# A minibinder for Peptidase M23 from Amycolatopsis

Target, Peptidase M23: MSAHFLRKTVAAGAALAAVATGLVATAGTAGATETIDNTCPRLYFCLYYNSNRAGAIATFFNRDANFADDYFAGSGAGRGQVVKNNAASAQNNQTGLEAWVWFNSNFGGAHDVVLRSNWRNLTATYNENASFDWHS

Starting minibinder: SEEEEERLLEELREIEGRSFEEQRRWFSENYDELMERFEDILRQIYEVFKQMYDLEMDFYEFLGDIMQNERMQKLFFEYILARIEIMLRRRRRQ

Structure prediction before any mutation:
């Protein structure tokens, strides 16, 4: 049974507890009051409306086969607009998987790779992005 | 109830940094409540782990076996905390 846990060389070992503390988009002081900011949550994949992680944000925990029903949130340019074919940059806060952003829905066409714990401007899928999935 | 979910979140914040044995005990004690309230989240985490580690086990085998590997257990608790924290925060914002 335990042999089913394949021992990948997960570089996230000692550094896994490195919280991208994000900023202090603080939970504020009044208990349950929250301010949504454009910080990509820990262990999530995020798309941004503009290059350089600017503009509104869309966040994803699991792969997404079609961005057509996803909308940018947070603040700034692009907020409220559909994500499909509308993202310029990405942040991958996942430590164990690469994120692949695809030109077509259902993980097809050209793609951009967003490395573990890294961000990039999209190029092959700049404003032509329809899905994303996780890769080892 | 929402109060019970908040209790679980507060306990998760505490237990995430604790020892392997403390985490395993907490998980055993809270398994039924976690499954009742957060099964979808646990299944989403399972899918990530399945791909990350090429697991060949189903969801229930995963939950039983994850507490036998200290490194994977620590990461599992990081994922649970991150997911539940965001879900509850967003639910209140609506």
């Amino acid at each position: 049974m335990s042999a089913h846990f394949l021992r990948k060389t997960v570089a996230a070992g000692a550094a896994l507890a490195a919280v991208a503390t994000g900023l202090v988009a603080t939970a504020g002081t009044a208990g349950a009051t929250e301010t949504i900011d454009n910080t990509c949550p820990r262990l999530y994949f995020c798309l941004y409306y503009n290059s350089n992680r600017a503009g509104a944000i869309a966040t994803f925990f699991n792969r997404d086969a079609n961005f057509a029903d996803d909308y940018f949130a947070g603040s700034g340019a692009g907020r409220g607009q559909v994500v499909k074919n509308n993202a310029a940059s990405a942040q991958n806060n996942q430590t164990g998987l690469e994120a692949w952003v695809w030109f077509n829905s259902n993980f097809g066409g050209a793609h951009d790779v967003v490395l573990r714990s890294n961000w990039r401007n999209l190029t092959a899928t700049y404003n032509e992005n329809a899905s994303f999935d996780w890769h080892s | 109830s929402e109060e019970e979910e908040e209790r679980l979140l507060e306990e998760l914040r505490e237990i995430e940094g604790r020892s392997f044995e403390e985490q395993r005990r907490w998980f055993s004690e809270n398994y039924d409540e976690l499954m009742e309230r957060f099964e979808d989240i646990l299944r989403q985490i399972y899918e990530v782990f399945k791909q990350m580690y090429d697991l060949e086990m189903d969801f229930y085998e995963f939950l039983g076996d994850i507490m036998q590997n200290e490194r994977m257990q620590k990461l599992f608790f990081e994922y649970i905390l991150a997911r539940i924290e965001i879900m509850l925060r967003r639910r209140r914002r609506q």

All structures and binding outcomes here are predicted by computation, and none is measured in an assay.

## The binder's periphery and polar contacts

Round 1 makes the mutation Glu56Leu in a binder loop, where the glutamate has no lasting contact with the target. The takeaway is that predicted binding deteriorates sharply against the parent sequence, meaning the best design so far. The variant has no reliably modelled binding position and is dropped. The contacts do not explain the loss, though an exposed loop may be better served by a charged side chain.

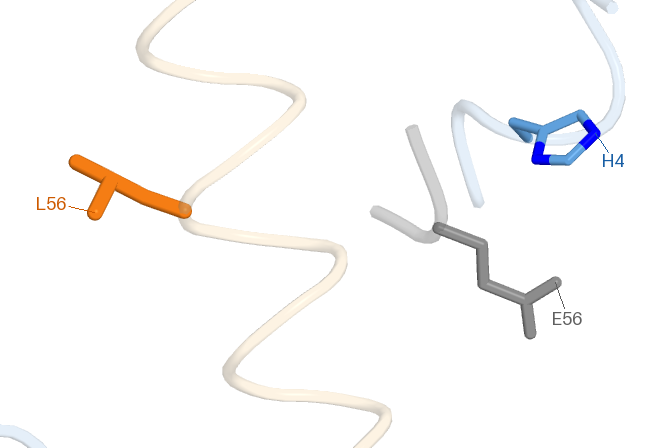
Glu56Leu overlaid on the parent's pose, with the old side chain in gray, the new one in orange and target His4 in blue. Only one of the repeated predictions is pictured each time, with dashes for its possible hydrogen bonds; the description keeps to bonds found in a majority of the models.

Round 2 tries Ile66Thr in binder helix 3, where the isoleucine also lacks a steady partner on the target. The mutation has a neutral influence on predicted binding and is not kept. The binder adopts a different pose, but threonine makes no lasting contact either, which suggests that this position contributes little to recognition.

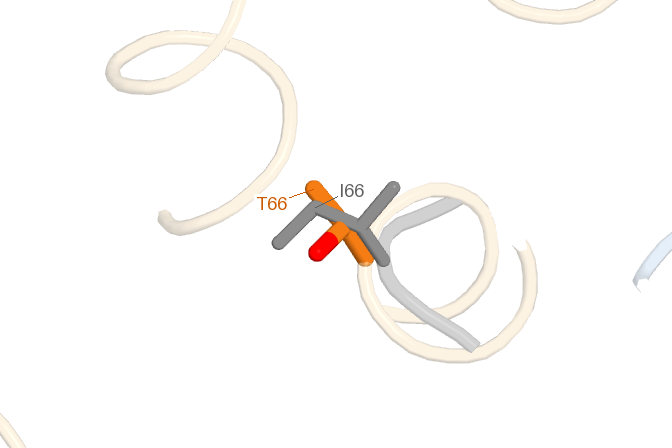
Ile66Thr with the parent overlaid on the new pose and no target residue near enough to draw.

Round 3 introduces Arg90Lys in helix 4, replacing an arginine that hydrogen-bonds to target Thr59. Predicted affinity declines from that of the parent sequence. The variant cannot be placed with confidence, and Arg90 stays. Since lysine preserves the positive charge, the site probably depends on the reach or hydrogen-bonding geometry of arginine's guanidinium group.

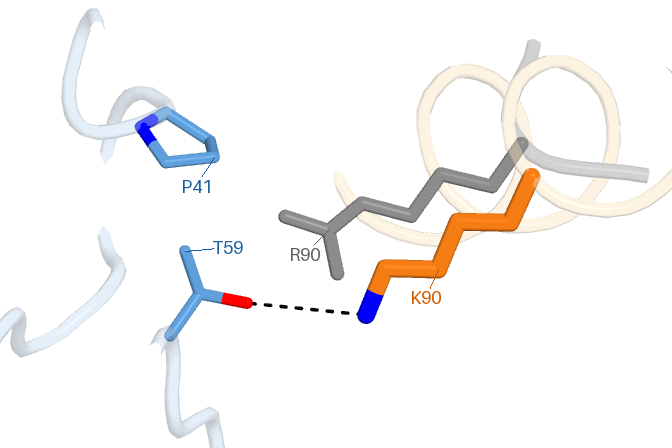
Arg90Lys beside target Pro41 and Thr59.

Round 4 makes Glu16Tyr in helix 1, where the glutamate forms a salt bridge with target Arg42. If tested, this variant should come out behind the parent sequence. No dependable complex emerges, and Glu16 is retained. Tyrosine can stack against arginine, but that apparently cannot replace the attraction between opposite charges here.

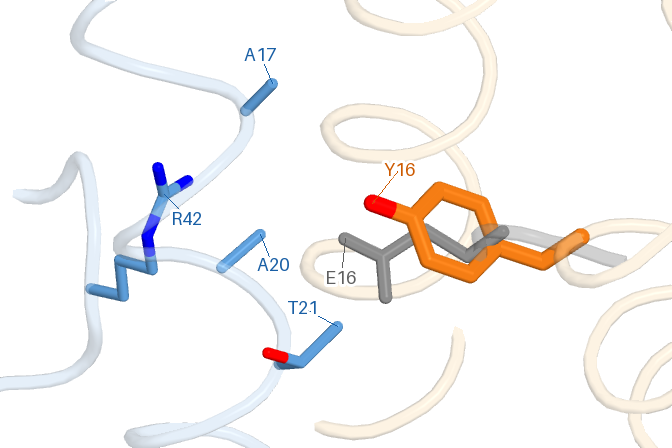
Glu16Tyr with target Ala17, Ala20, Thr21 and Arg42.

## Helix 2 against target Phe61 and Trp134

Round 5 tries Gln44Leu in helix 2. The glutamine lies against target Phe61 and Asn62 and makes a backbone hydrogen bond with the latter. The predicted change in binding is a large decrease. The variant finds no convincing position and is discarded. Leucine might suit the phenyl ring, but a polar amide is probably the better neighbor for the asparagine beside it.

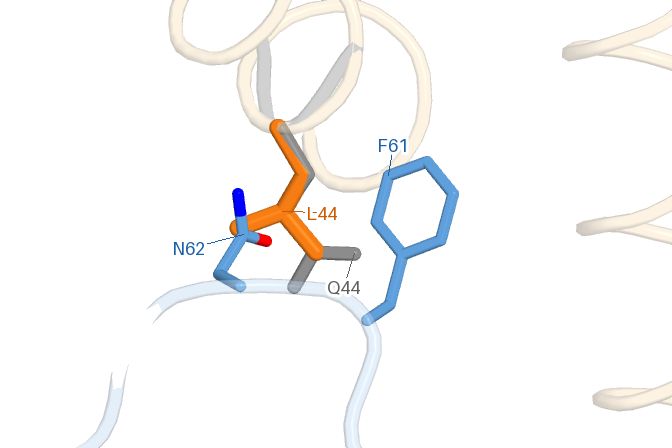
Gln44Leu overlaid on the parent's pose beside target Phe61 and Asn62.

Round 6 moves one residue along with Ile45Val, where the isoleucine rests against target Phe61. Here, predicted binding improves. Valine keeps that contact while the binder shifts. It is nonpolar and beta-branched like isoleucine but one carbon smaller, which may let the helix settle more comfortably against the ring. Val45 enters the parent sequence.

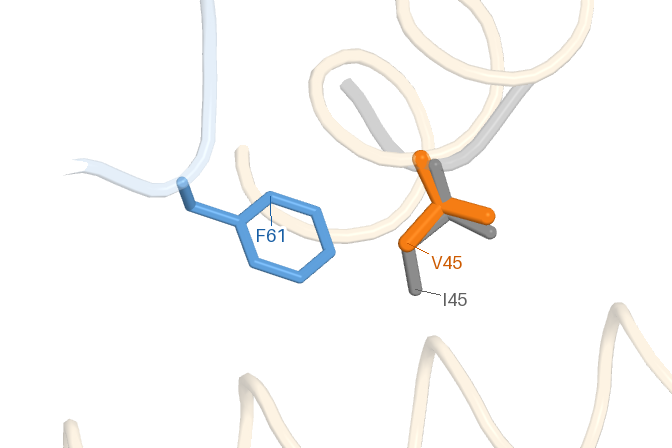
Ile45Val next to target Phe61.

Round 7 makes Gln51Thr farther along helix 2, where the glutamine hydrogen-bonds to the backbone of target Trp134, a strand residue. This mutation within the binding region is predicted to favor binding strongly. The pose shifts, and threonine sits against the tryptophan without the hydrogen bond. A compact side chain with a methyl group seems to fit better here than a long, flexible amide. Thr51 is carried forward.

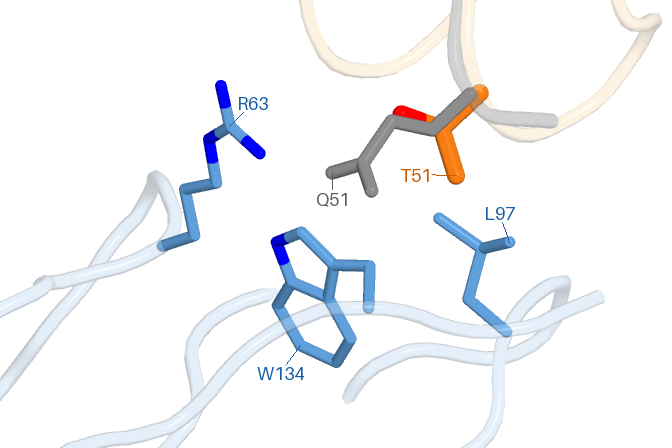
Gln51Thr among target Arg63, Leu97 and Trp134.

## The tip of helix 4

Round 8 tries Arg93Asn near the binder's C terminus, where the arginine now only grazes target Thr35. Computed affinity shows no real departure from the parent sequence. In a shifted pose, asparagine brushes target Glu34 and Thr35. Exchanging such marginal contacts probably matters little, and the mutation is not kept.

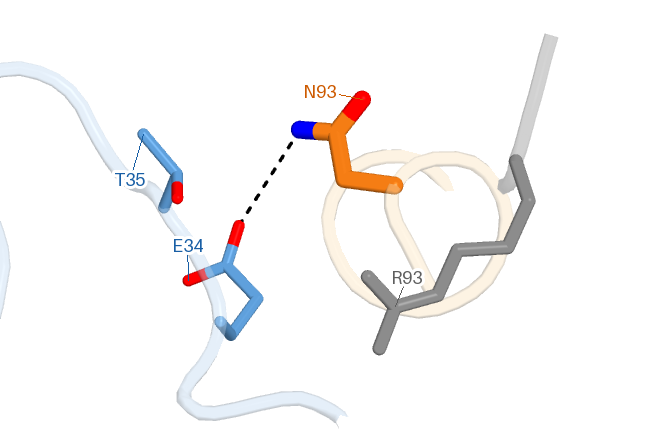
Arg93Asn near target Glu34 and Thr35, with the parent overlaid on the new pose.

Round 9 applies Arg93Leu to the same arginine at the edge of target Thr35. In a test, this variant would be expected to finish level with the parent sequence. Leucine makes a nonpolar contact with target Ile36, perhaps too exposed to add much. The position appears tolerant of charged, polar and nonpolar side chains, and Arg93 remains.

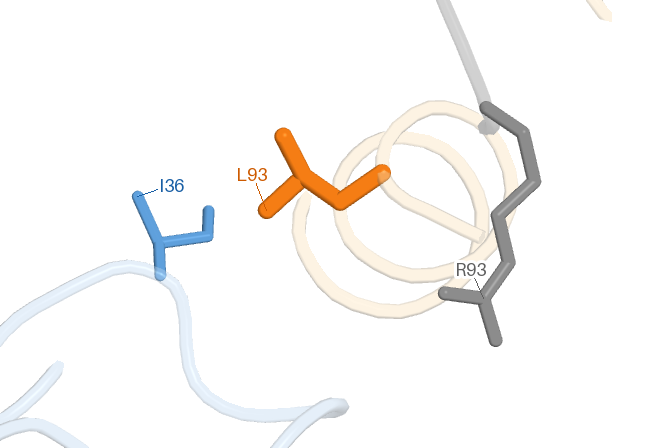
Arg93Leu beside target Ile36, with the parent overlaid on the new pose.

## Where helices 2 and 4 meet the target

Round 10 combines Met52Leu, Glu78Val and Ile86Arg. In helix 2, Met52 lies against target Gly96 and Leu97. In helix 4, Glu78 forms a salt bridge with target Arg42, and Ile86 rests on target Pro41 and Tyr44. The computed result is a large decrease in binding, with no trustworthy pose, and the set is dropped. Branching at position 52, the lost acid, or a new positive charge on a largely nonpolar patch could each be responsible.

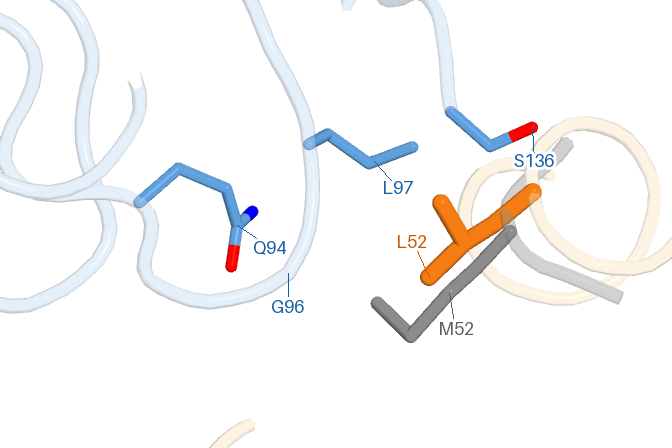
Met52Leu overlaid on the parent's pose with target Gln94, Gly96, Leu97 and Ser136.

Round 11 joins Val45Trp, Arg83Ile and Arg93Tyr. Binder Val45 touches target Phe61, while Arg93 grazes target Thr35. Arg83, in helix 4, lies against target Tyr44 and Phe61 and hydrogen-bonds to the tyrosine. The upshot is that predicted binding deteriorates severely. The complex is too uncertain to interpret, and none of the mutations is kept. Crowding by tryptophan and loss of the Arg83 hydrogen bond are both plausible causes, but neither is isolated.

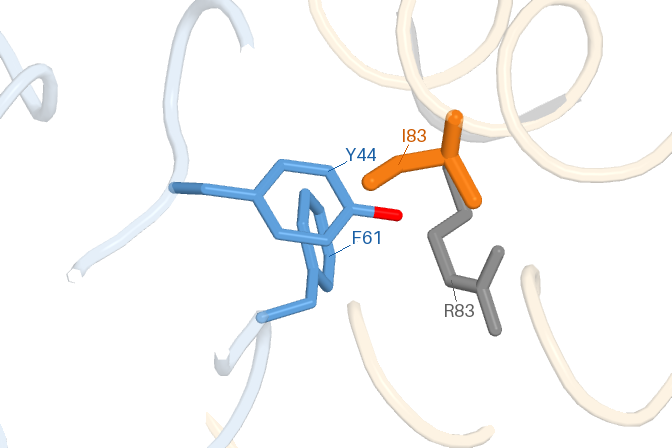
Arg83Ile overlaid on the parent's pose beside target Tyr44 and Phe61.

Round 12 makes Tyr79Glu in helix 4. The tyrosine nestles among target Leu43, Phe61 and Gln94 and hydrogen-bonds to the glutamine. This mutation strongly disfavors modelled binding and leaves no reliable pose, so it is set aside. Glutamate can accept a hydrogen bond, but replacing a ring with a negative charge beside nonpolar side chains is probably costly.

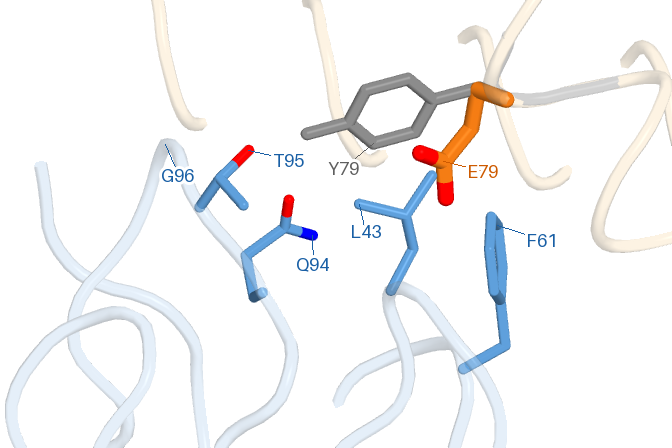
Tyr79Glu overlaid on the parent's pose with target Leu43, Phe61, Gln94, Thr95 and Gly96.

Round 13 tries Gln44Lys, returning to the glutamine that contacts target Phe61 and Asn62. Predicted affinity falls far below that of the parent sequence. Lysine keeps the packing and backbone hydrogen bond with target Asn62 but loses target Phe61. The pose shifts, and binder Arg83 no longer lies against target Tyr44. Together with the leucine result, this suggests that the site prefers a neutral polar side chain that can also rest on the ring. Gln44 stays.

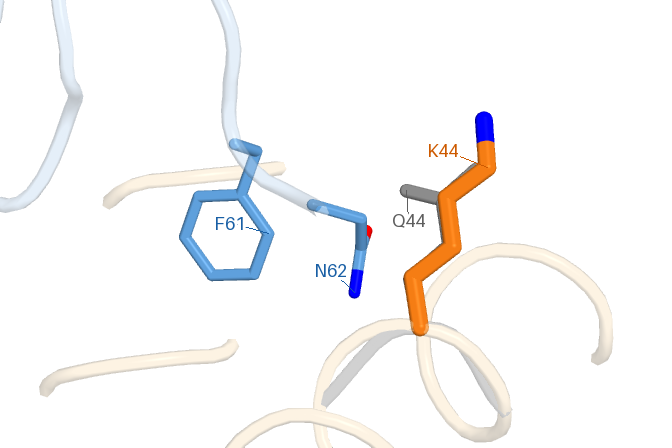
Gln44Lys beside target Phe61 and Asn62, with the parent overlaid on the new pose.

Round 14 combines Glu47Asp, Met52Ile and Arg83Phe. Glu47 in helix 2 only skims target Asn62, Met52 covers target Gly96 and Leu97, and Arg83 engages target Tyr44 and Phe61. If tested, the combination should come out far behind the parent sequence. It yields no dependable complex and is dropped. As in rounds 10 and 11, replacing Met52 or Arg83 is a possible cause, although neither is changed alone.

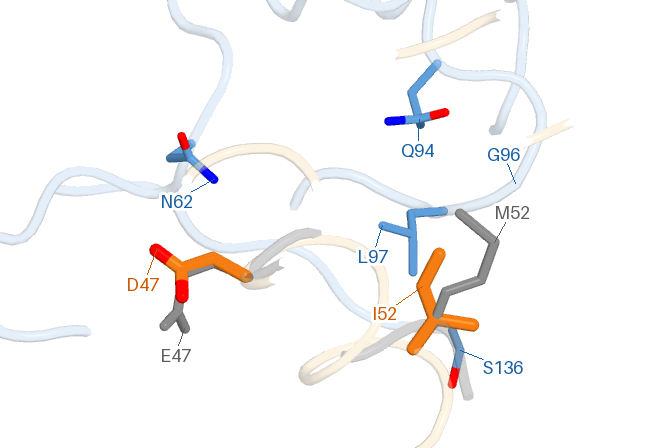
Met52Ile and Glu47Asp overlaid on the parent's pose with target Asn62, Gln94, Gly96, Leu97 and Ser136.

Round 15 brings together Tyr31Phe, Tyr79His and Leu81Val. Neither Tyr31 in helix 2 nor Leu81 in helix 4 has a steady target contact, whereas Tyr79 sits among target Leu43, Phe61 and Gln94. The predicted change in binding is a large increase, and all three mutations enter the parent sequence.

His79 still rests on target Leu43 and Phe61 and hydrogen-bonds to target Gln94. Val81 just reaches target Arg42, and Phe31 makes no lasting contact. As the pose shifts, binder Thr51 meets target Leu97, while target Arg42 gains packing from binder Ala82 and a salt bridge from binder Glu85. Binder Gln44 and Arg83 give up their packing against target Asn62 and Tyr44, respectively. A smaller ring at position 79 may permit this reseating, but the credit cannot be assigned to any one mutation.

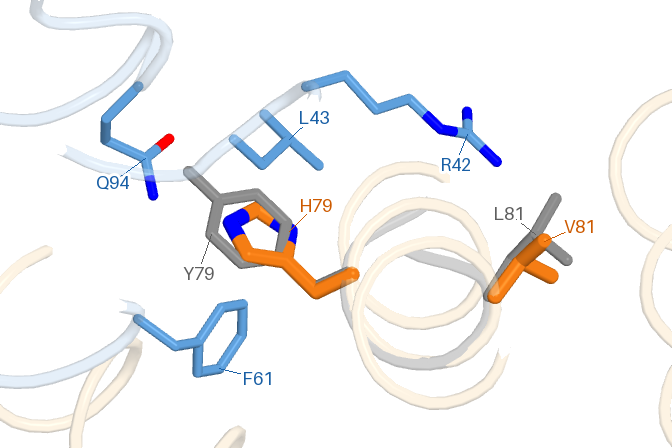
Tyr79His and Leu81Val near target Arg42, Leu43, Phe61 and Gln94, with the parent overlaid on the new pose.

## Helix 3 and the outer turns of helix 4

Round 16 makes Glu61Asp, Arg91Leu and Arg93Asn. Binder Glu61 in helix 3 and Arg91 in helix 4 lack steady target partners, while Arg93 now hydrogen-bonds to the backbone of target Glu34 and leans on target Ile36. On balance, predicted binding holds steady, and the set is not kept. Asp61 and Leu91 remain unengaged, and Asn93 only brushes target Ile36. A shift restores the packing of binder Gln44 against target Asn62. The arginine's contacts may be dispensable, or their loss may be offset.

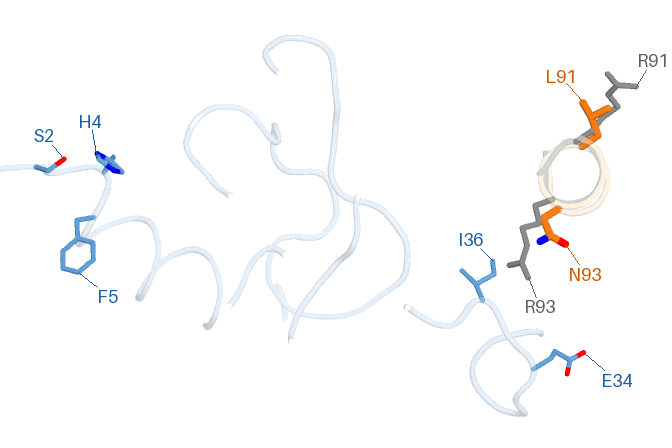
Arg93Asn and Arg91Leu with target Ser2, His4, Phe5, Glu34 and Ile36.

Round 17 tries Ile86His, where the isoleucine lies against target Pro41 and Tyr44. The mutation has an essentially neutral influence on computed binding. Histidine keeps both partners and adds packing and a hydrogen bond with target Thr59, but the pose shifts and binder Arg93 slips off target Ile36. The new bond may do little more than repay the cost of removing water from a polar ring. Ile86 is retained.

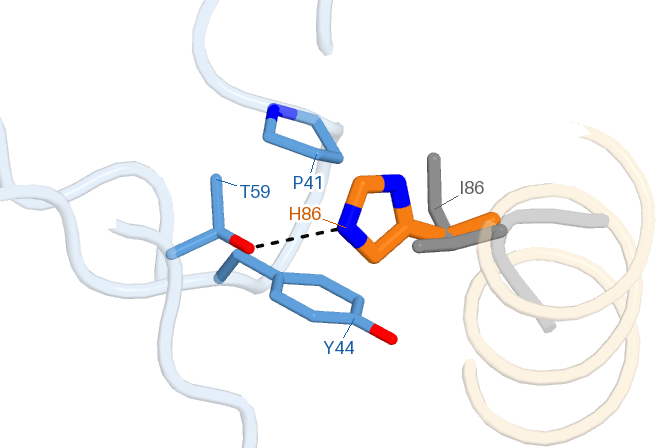
Ile86His beside target Pro41, Tyr44 and Thr59, with the parent overlaid on the new pose.

Round 18 introduces Gly64Glu in helix 3, at a glycine with no lasting target contact. Predicted affinity stays about level with the parent sequence. The glutamate finds no partner either, and a shift in pose breaks the salt bridge between binder Glu85 and target Arg42. That bridge may therefore be worth little on its own. The mutation is not carried forward.

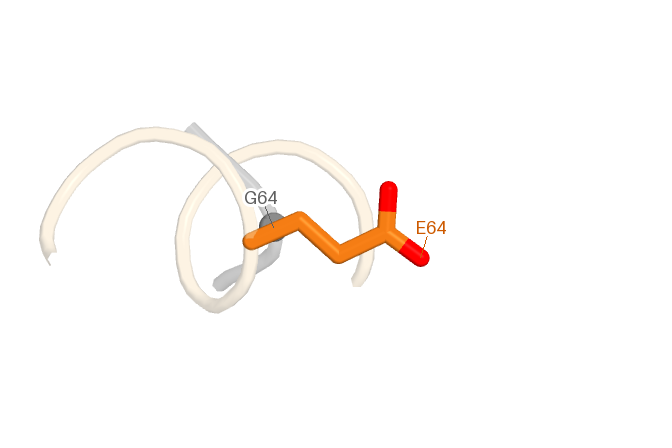
Gly64Glu, with no target residue close enough to draw.

## What the target asks of a binder

The best design carries Tyr31Phe, Ile45Val, Gln51Thr, Tyr79His and Leu81Val. Its interface is modelled with confidence, and it is predicted to bind far better than the starting minibinder.

Final sequence: SEEEEERLLEELREIEGRSFEEQRRWFSENFDELMERFEDILRQVYEVFKTMYDLEMDFYEFLGDIMQNERMQKLFFEHIVARIEIMLRRRRRQ

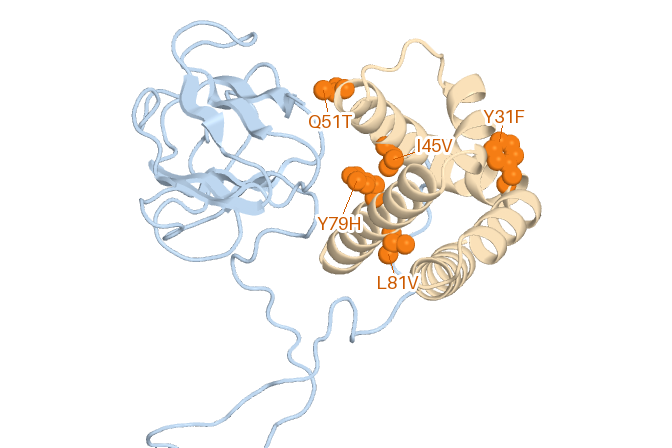
The whole final complex, with the target in pale blue, the binder in pale orange and the side chains that differ from the start as orange spheres.

The predictions favor a binder that surrounds target Phe61, here with Gln44, Val45, Val48, His79 and Arg83. Position 44 prefers its neutral amide to leucine or lysine, and position 45 prefers a small nonpolar branch. Position 79 appears to need a ring that can also hydrogen-bond to target Gln94. At position 51, compact threonine against target Trp134 gives the largest predicted gain of any single mutation.

Around this center, the predictions favor an acid at binder position 16 for target Arg42 and an arginine at position 90 for target Thr59. Binder Met52, against target Gly96 and Leu97, and Arg83, bonded to target Tyr44, are prudent to keep, though the evidence comes only from combined mutations. Binder position 86 accepts isoleucine or histidine, and position 93 and the sites tried in helix 3 tolerate change without clear benefit.

The changes to avoid are an acid at position 79, a leucine or lysine at 44, a tyrosine in place of the acid at 16, and a lysine at 90. Glu56 is also best kept, since leucine there is predicted to be very costly even though the glutamate has no steady contact with the target.